Client: How does a small helical protein grip a patch where greasy side chains lie among charges and exposed loop backbone? My target is a transglycosylase SLT domain-containing protein from an uncultured Caudovirales phage.

The target sequence is: MVVSIVTSLFTQAINPTPAIPELVIYKERPPLMQVDHKELARELLSKKDFKCFSYVMSKESAWKNKKNPHSSAAGVGQLLDSTYENLGMKRSKSEVAQTIAALAYIGRKYGNGGACAAALHFRKFNWY

The starting 63-residue minibinder is: MIEELLKIKTAEEVEKFIEKHGGDNADKFVRVANKIIASMDDDPEQQAVAIAVAFSFLLKKEQ

Predicted complex (target, then binder):
Amino acid sequence: MVVSIVTSLFTQAINPTPAIPELVIYKERPPLMQVDHKELARELLSKKDFKCFSYVMSKESAWKNKKNPHSSAAGVGQLLDSTYENLGMKRSKSEVAQTIAALAYIGRKYGNGGACAAALHFRKFNWY
Amino acid sequence: MIEELLKIKTAEEVEKFIEKHGGDNADKFVRVANKIIASMDDDPEQQAVAIAVAFSFLLKKEQ
Repeated sequence: MVVSIVTSLFTQAINPTPAIPELVIYKERPPLMQVDHKELARELLSKKDFKCFSYVMSKESAWKNKKNPHSSAAGVGQLLDSTYENLGMKRSKSEVAQTIAALAYIGRKYGNGGACAAALHFRKFNWY
Repeated sequence: MIEELLKIKTAEEVEKFIEKHGGDNADKFVRVANKIIASMDDDPEQQAVAIAVAFSFLLKKEQ
């Protein structure tokens, strides 16, 4: 049986209709691979928003999975247990997942102001 | 938008989001989704939520 998704990618020059590639969630997991969570954030954000987001992540954790000894703050974004609870997300050892959780927090709290609003708040108050 | 995206819990809901919003960038959305899946524990609900969050930022960037 021919997988249409792969065939669709090869026929792009003939058929202008955009193909929707199949998500791996439905089938087998992709091979484990190193995903650079900082570079993933760069892919997700404009150049300006990435600089703002990276400023905050650099200050919070140096982009690393760190534990705060004085609170529940942990991970790349130094999010609290209560923050994960409010977001409906589970903590993960994955730094990719931690980065995305920090983005979710920023999106909820700062809306259209985004990562740069978070960075401004951090500069003023030393937290975001 | 982020509130609605945080409610996404299934691969089917993620797929519908890509169909509705992906347009000419659908392959980029799938590539990002696959990176997230490859890097996270095998928890389909949490993977779907993370993918939906990532997509909300991709849409903002592309506008």

Consultant: It has to cover nonpolar surface while leaving polar groups with partners or water. The binder's third and fourth helices lie against target Leu44, Ile100 and Leu103, with Glu43 and Lys90 nearby. Every structure and effect here comes from a computer's assessment of the interface, not from measurement. Each variant is compared with the parent sequence, the best design up to that point.

Client: Binder Gln46 rests against target Met89 and Lys90 and hydrogen-bonds to the Lys90 backbone. What about glutamate in its place?

Consultant: The variant is expected to be an equally good binder. Glutamate gives up Met89 but keeps both interactions with Lys90, which may be enough. The change is not kept.

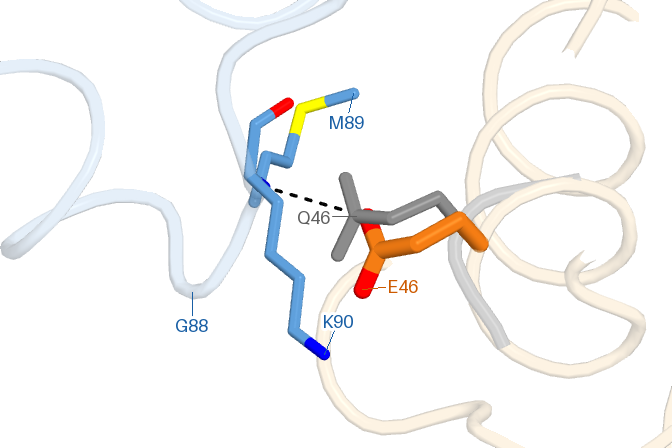
Glutamate in place of Gln46 near target Gly88, Met89 and Lys90, with the old side chain gray, the new one orange and target residues blue. Throughout, dashed lines are the polar contacts of just the one model drawn; some don't hold up in repeat predictions, and the text doesn't count them.

Client: And threonine in place of Val30, which lies against target Pro21?

Consultant: That is expected to be a stronger binder, and it becomes the parent sequence. Thr30 has no steady target contact, but the binder shifts: its Val32 reaches target Leu40 and its Lys28 bonds to the Glu43 backbone, while its first helix loses contacts. The benefit may come from this repositioning.

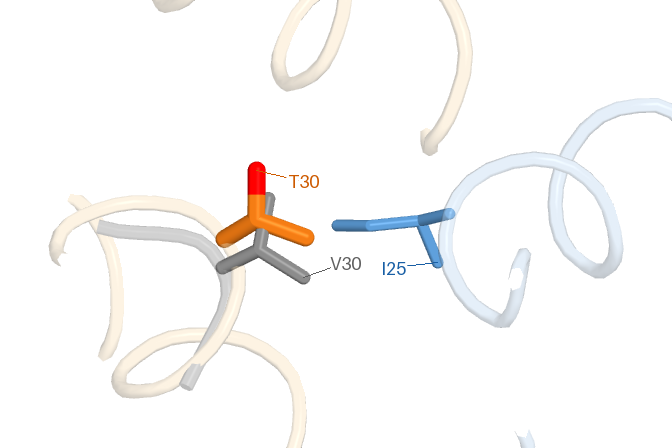
Threonine in place of Val30 near target Ile25, with the old binder laid onto the new pose.

Client: Take lysine in place of Arg31, leucine in place of Val49, tyrosine in place of Ala54 and phenylalanine in place of Lys61. On the target, Arg31 pairs with Glu43, Val49 touches Met89, Ala54 touches Leu44, and Lys61 bonds to the Glu43 and Leu45 backbones.

Consultant: A much weaker binder is expected. Leu49 keeps Met89 and Tyr54 meets target Leu40 and Leu44, but both replaced basic residues' polar links vanish, and binder Val32 loses its packing. Crowding and lost bonds could both contribute.

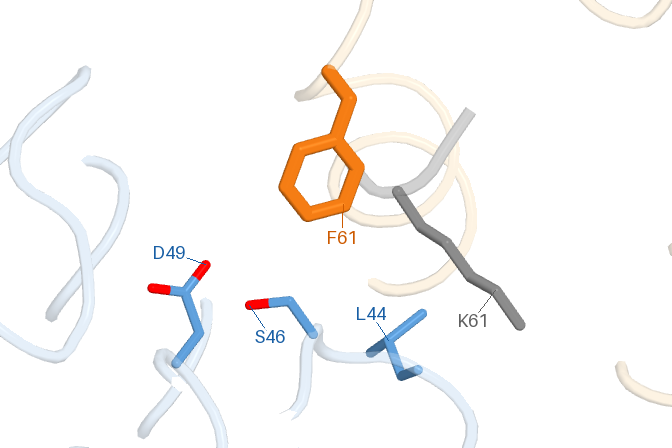
Phenylalanine in place of Lys61 near target Leu44, Ser46 and Asp49, with the old binder laid onto the new pose.

Client: What about lysine in place of Ala26, which has no steady target contact?

Consultant: Predicted binding stays about level. Lysine finds no partner either, so its charge probably stays in water.

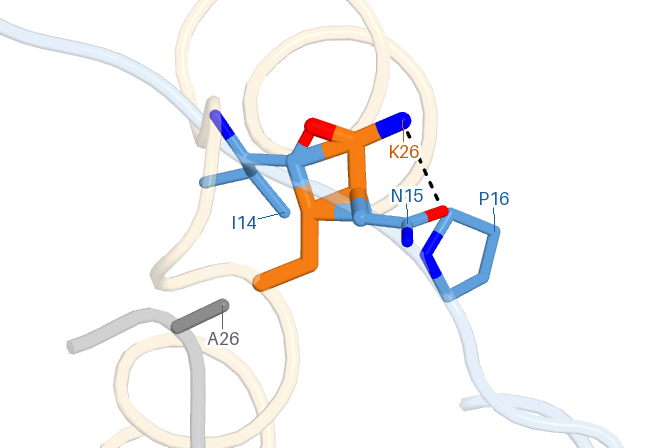
Lysine in place of Ala26, with target Ile14, Asn15 and Pro16.

Client: Serine in place of Asn34, which only grazes target Tyr26 and Pro30?

Consultant: This one is expected to be a weaker binder. Serine makes no steady contact and the binder shifts, but losing so faint a touch hardly explains the result.

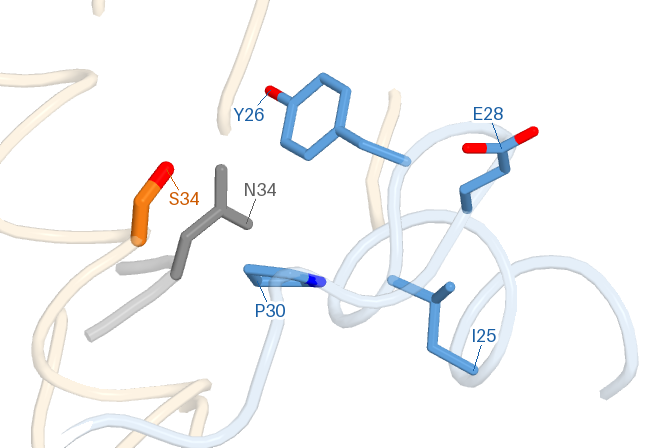
Serine in place of Asn34, with target Ile25, Tyr26, Glu28 and Pro30.

Client: Binder Leu58 sits against target Leu44. Suppose phenylalanine takes its place?

Consultant: Expect a weaker binder. The ring still meets Leu44, but the binder moves and its Val32 loses target Leu40. A broad, rigid ring may fit here less well than leucine.

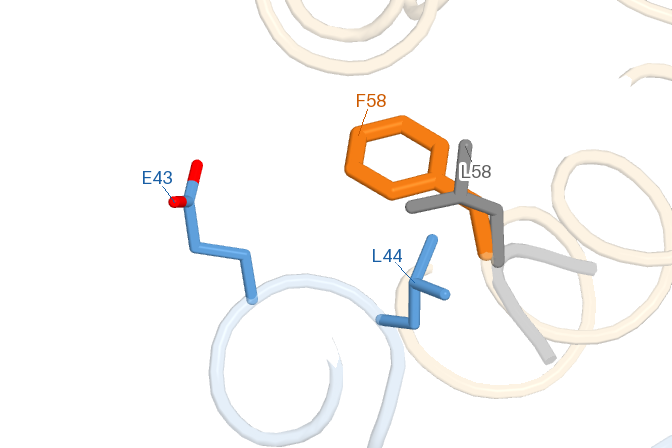
Phenylalanine in place of Leu58 near target Glu43 and Leu44, with the old binder laid onto the new pose.

Client: And leucine in place of Ala54, also against target Leu44?

Consultant: The variant is expected to be a far weaker binder. Leucine reaches Leu44, yet binder Val32 comes away from both Leu40 and Leu44. This change stands alone, so the likely lesson is that position 54 has little room for more than a methyl group.

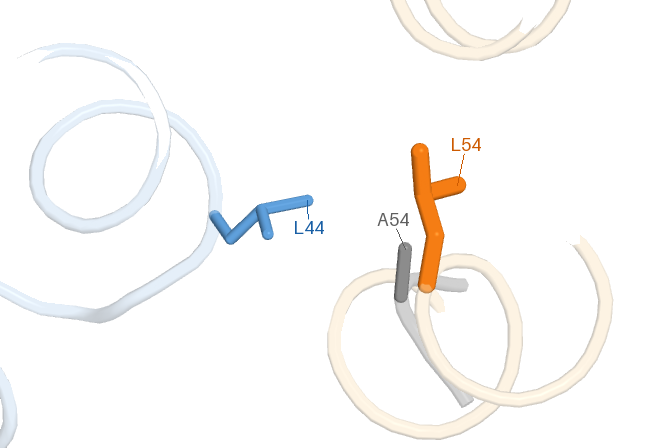
Leucine in place of Ala54 beside target Leu44.

Client: Consider phenylalanine in place of Ile8, serine in place of Thr10, arginine in place of Ile37 and methionine in place of Phe57. Ile8 and Thr10 lack steady contacts; Ile37 touches target Ile25 and Tyr26, and Phe57 target Leu45 and Leu103.

Consultant: Together they give what is expected to be a weaker binder. Arg37 bonds to the target backbone at Tyr26 and Lys27, Met57 keeps both leucines and adds Leu44, and the other two remain unengaged. These contacts do not explain the decline.

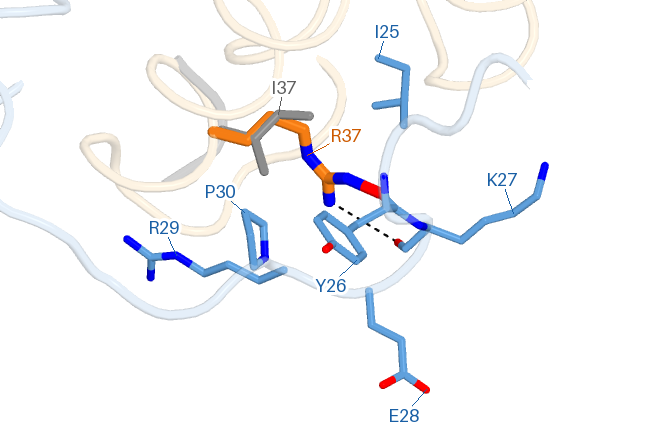
Arginine in place of Ile37 beside the target stretch from Ile25 to Pro30.

Client: What of glutamine in place of Glu15, glutamate in place of Lys28, lysine in place of Arg31 and methionine in place of Ala54? Glu15 pairs with target Lys27, Lys28 and Arg31 engage target Glu43, and Ala54 meets target Leu44.

Consultant: Predicted binding falls sharply. The three polar replacements find no steady partners. Met54 touches Leu44, but binder Val32 is displaced again. Bulk at 54 is a plausible cause, though an acid near target Glu43 could also hurt.

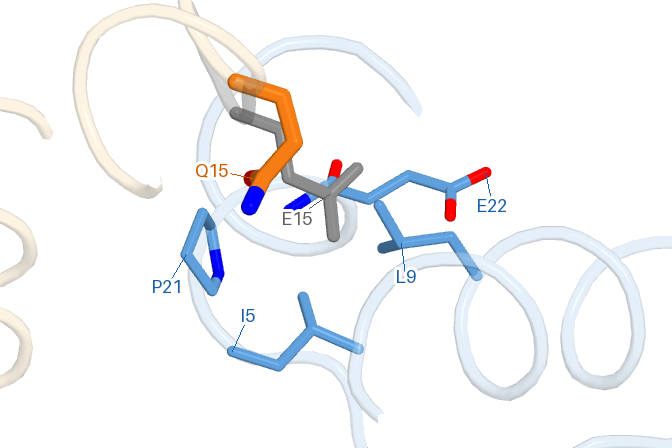
Glutamine in place of Glu15 with target Ile5, Leu9, Pro21 and Glu22, the old binder laid onto the new pose.

Client: Now serine in place of both Thr10 and Asp43, valine in place of Ala50 and glutamine in place of Phe57? Thr10 has no steady partner, Asp43 pairs with target Lys90, Ala50 touches target Ile100, and Phe57 lies on target Leu45 and Leu103.

Consultant: It is expected to be neither a stronger nor a weaker binder. The salt bridge goes and Gln57 retains only Leu103, while Val50 adds target Ala97. Gains may offset losses.

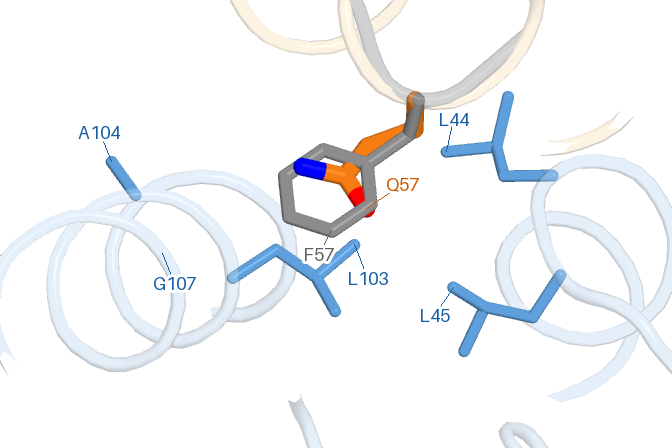
Glutamine in place of Phe57 among target Leu44, Leu45, Leu103, Ala104 and Gly107.

Client: How about valine in place of Lys9, glutamine in place of Thr10, leucine in place of Val53 and asparagine in place of Lys60? The first two lack steady contacts, Val53 touches target Ile100 and Ala104, and Lys60 bonds to the target's Asn112 backbone.

Consultant: A weaker binder is the expectation. Leu53 adds target Phe10 and Met89, Val9 merely brushes the target, Gln10 stays free, and Asn60 loses the backbone bond. The binder shifts, and no single change can be blamed.

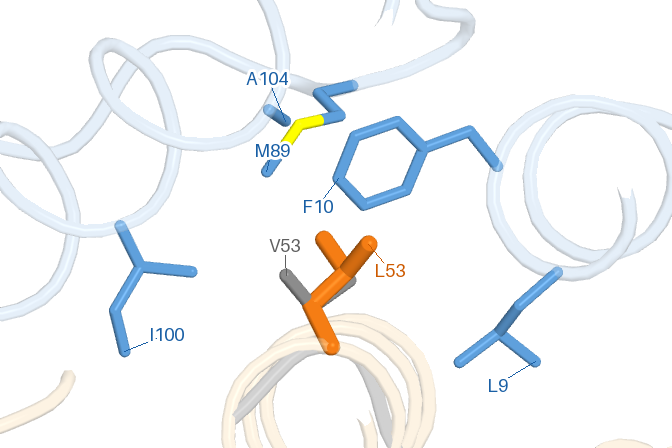
Leucine in place of Val53 near target Phe10, Met89, Ile100 and Ala104, with the old binder laid onto the new pose.

Client: Tyrosine in place of Lys60, the partner of the target's Asn112 backbone?

Consultant: Little change in binding is predicted. The ring lies against target Asn112 and Gly113, and binder Ser56 now hydrogen-bonds to Asn112, perhaps making up for lysine's bond.

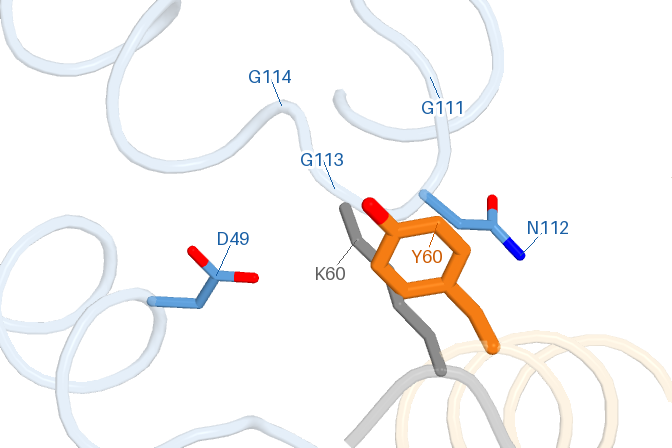
Tyrosine in place of Lys60 near target Asp49 and Gly111 to Gly114.

Client: Binder Lys35 touches target Val35 and forms a salt bridge with Glu43. What if phenylalanine takes its place?

Consultant: It is expected to be a comparable binder. The ring settles against target Gln34, Asp36, Leu40 and Val96, apparently trading charge pairing for packing of similar worth.

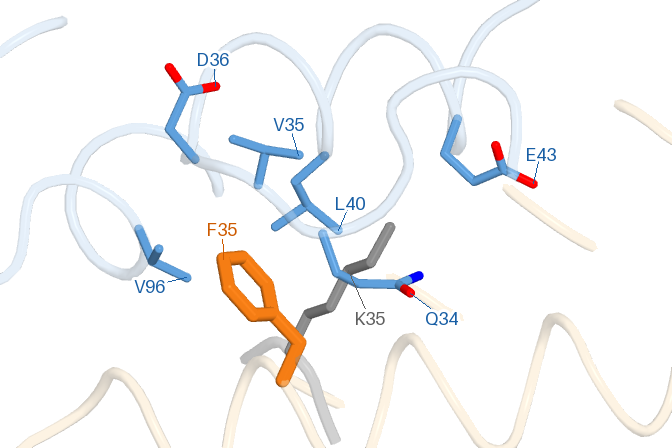
Phenylalanine in place of Lys35 among target Gln34, Val35, Asp36, Leu40, Glu43 and Val96.

Client: Methionine in place of Val53, which rests on target Ile100 and Ala104?

Consultant: The prediction is for a weaker binder. Methionine keeps Ala104 but exchanges Ile100 for Met89, which binder Val49 then loses. The flexible chain may disturb the packing without offering a polar bond in return.

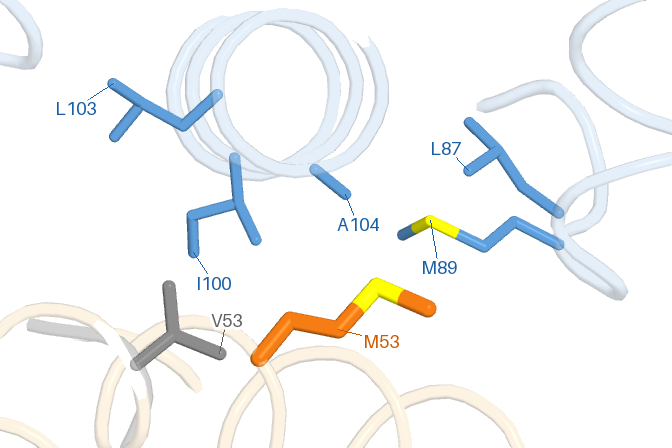
Methionine in place of Val53 among target Leu87, Met89, Ile100, Leu103 and Ala104.

Client: Threonine in place of Asp42, a loop residue with no steady target contact?

Consultant: No real difference in binding is expected. Threonine is just as unengaged, so this charge seems to matter little.

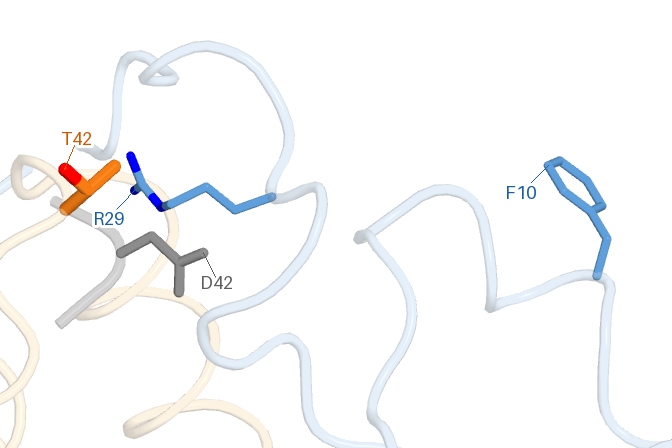
Threonine in place of Asp42, with target Phe10 and Arg29.

Client: Take glutamine in place of both Glu15 and Lys28, methionine in place of Ile37 and histidine in place of Glu62. On the target, Glu15 pairs with Lys27, Lys28 bonds to the Glu43 backbone, and Ile37 touches Ile25 and Tyr26; Glu62 has no steady partner.

Consultant: This variant is expected to be a stronger binder and becomes the parent sequence. Gln15 lies against target Leu23 and Gln28 against Glu43, while Met37 only skims Tyr26 and His62 stays free. Neutral side chains may shed water more cheaply than charged ones, but the credit belongs to the set.

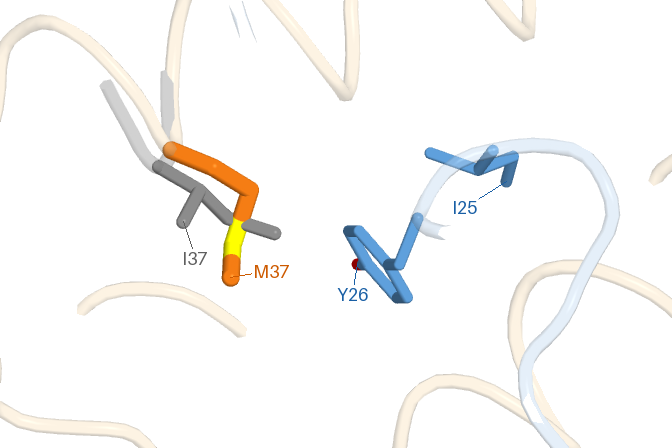
Methionine in place of Ile37 near target Ile25 and Tyr26.

Client: What about valine in place of both Gln15 and Lys61, alanine in place of Val32 and tyrosine in place of Val53? On the target, Gln15 touches Leu23, Val32 touches Leu40 and Leu44, Val53 touches Ile100, Leu103 and Ala104, and Lys61 bonds to the Glu43 and Leu45 backbones.

Consultant: An equivalent binder is expected. Val15 and Ala32 make only faint contact, and Val61 just rests on Leu45. Tyr53 meets target Met89 and Ala104 and bonds to the Leu87 backbone, possibly compensating. Size alone therefore seems not to decide what fits at 53.

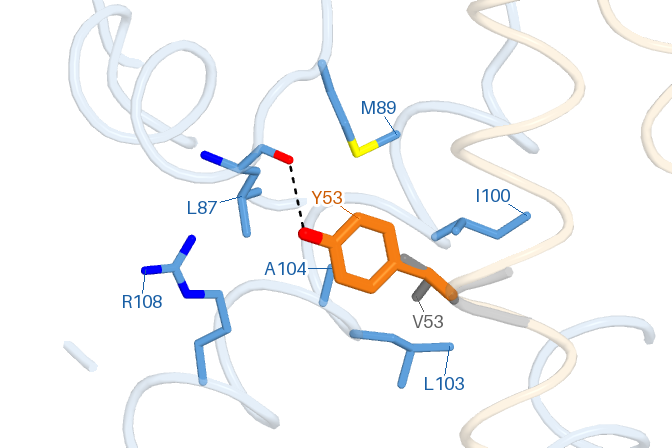
Tyrosine in place of Val53 among target Leu87, Met89, Ile100, Leu103, Ala104 and Arg108.

Client: And glutamate in place of Gln46 in this parent sequence, where glutamine touches target Met89 and Lys90 and bonds to the Gly88 and Lys90 backbones?

Consultant: Predicted strength hardly moves. Glu46 forms a salt bridge with Lys90, but the backbone bonds go and binder Asp43 loses its own bridge to that lysine. The target seems simply to swap acidic partners.

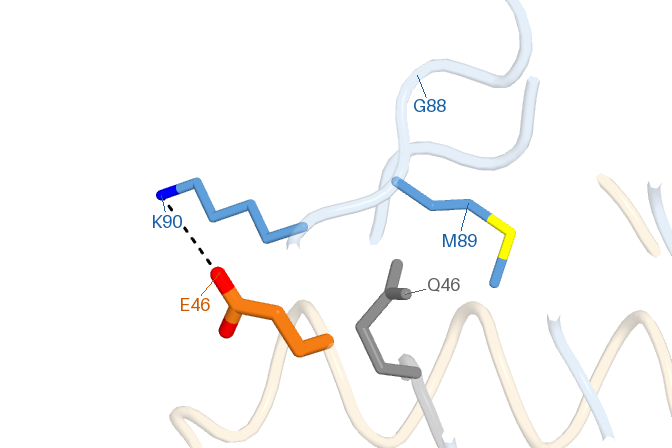
Glutamate in place of Gln46 beside target Gly88, Met89 and Lys90.

Client: Suppose leucine in place of Gln28, alanine in place of Arg31, glycine in place of Met37 and arginine in place of Lys60? Gln28 touches target Glu43, Arg31 pairs with it, Met37 skims target Tyr26, and Lys60 bonds to the target's Asn112 backbone.

Consultant: It is expected to be about as good a binder. Leu28 keeps Glu43 and Arg60 both bonds to and rests on Asn112, while Ala31 and Gly37 have no steady contact. The Arg31 salt bridge appears dispensable in this combination.

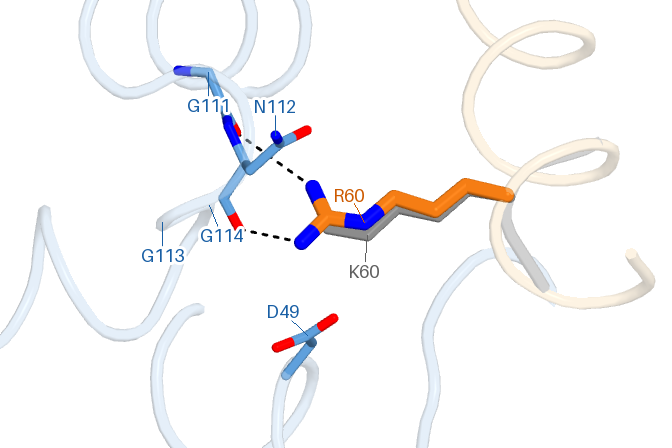
Arginine in place of Lys60 near target Asp49 and Gly111 to Gly114, with the old binder laid onto the new pose.

Client: Which design comes out best?

Consultant: The one carrying Thr30, Gln15, Gln28, Met37 and His62. It is expected to be a stronger binder than the start, and its interface is confidently predicted.

Its sequence is: MIEELLKIKTAEEVQKFIEKHGGDNADQFTRVANKIMASMDDDPEQQAVAIAVAFSFLLKKHQ

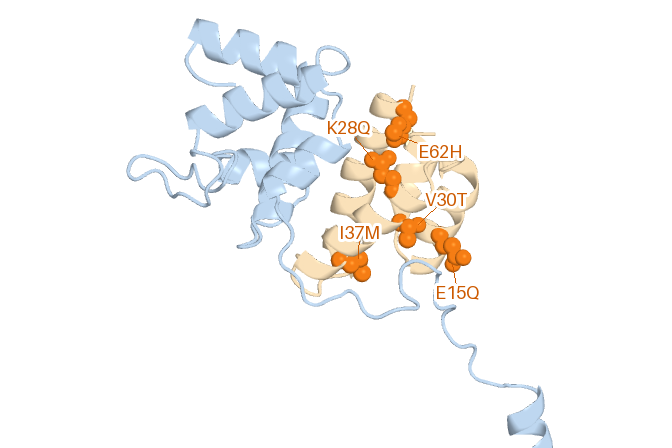
The final complex, with the target pale blue, the binder pale orange and side chains that differ from the start as orange spheres.

Client: So what does this target want?

Consultant: The predictions favor a closely fitted nonpolar center. Binder Val32, Ala54 and Leu58 surround target Leu44; Ile36, Ala50 and Val53 cover Ile100; and Phe57 spans Leu45 and Leu103. Keep alanine at 54, since every variant with more bulk there is predicted to bind far more weakly. Leucine is favored over phenylalanine at 58, valine over methionine at 53, and asparagine over serine at 34.

Around that center, binder Arg31 and Lys35 pair with target Glu43, Asp43 pairs with target Lys90, and Gln46, Lys60 and Lys61 bond to target backbone. This rim looks more forgiving, often accepting packing in exchange for a polar link. The predictions also favor threonine at 30 and, as a group, the glutamines at 15 and 28 with Met37 and His62. Avoid adding bulk or charge merely to make a new contact, especially where it could push the helices away from target Leu44.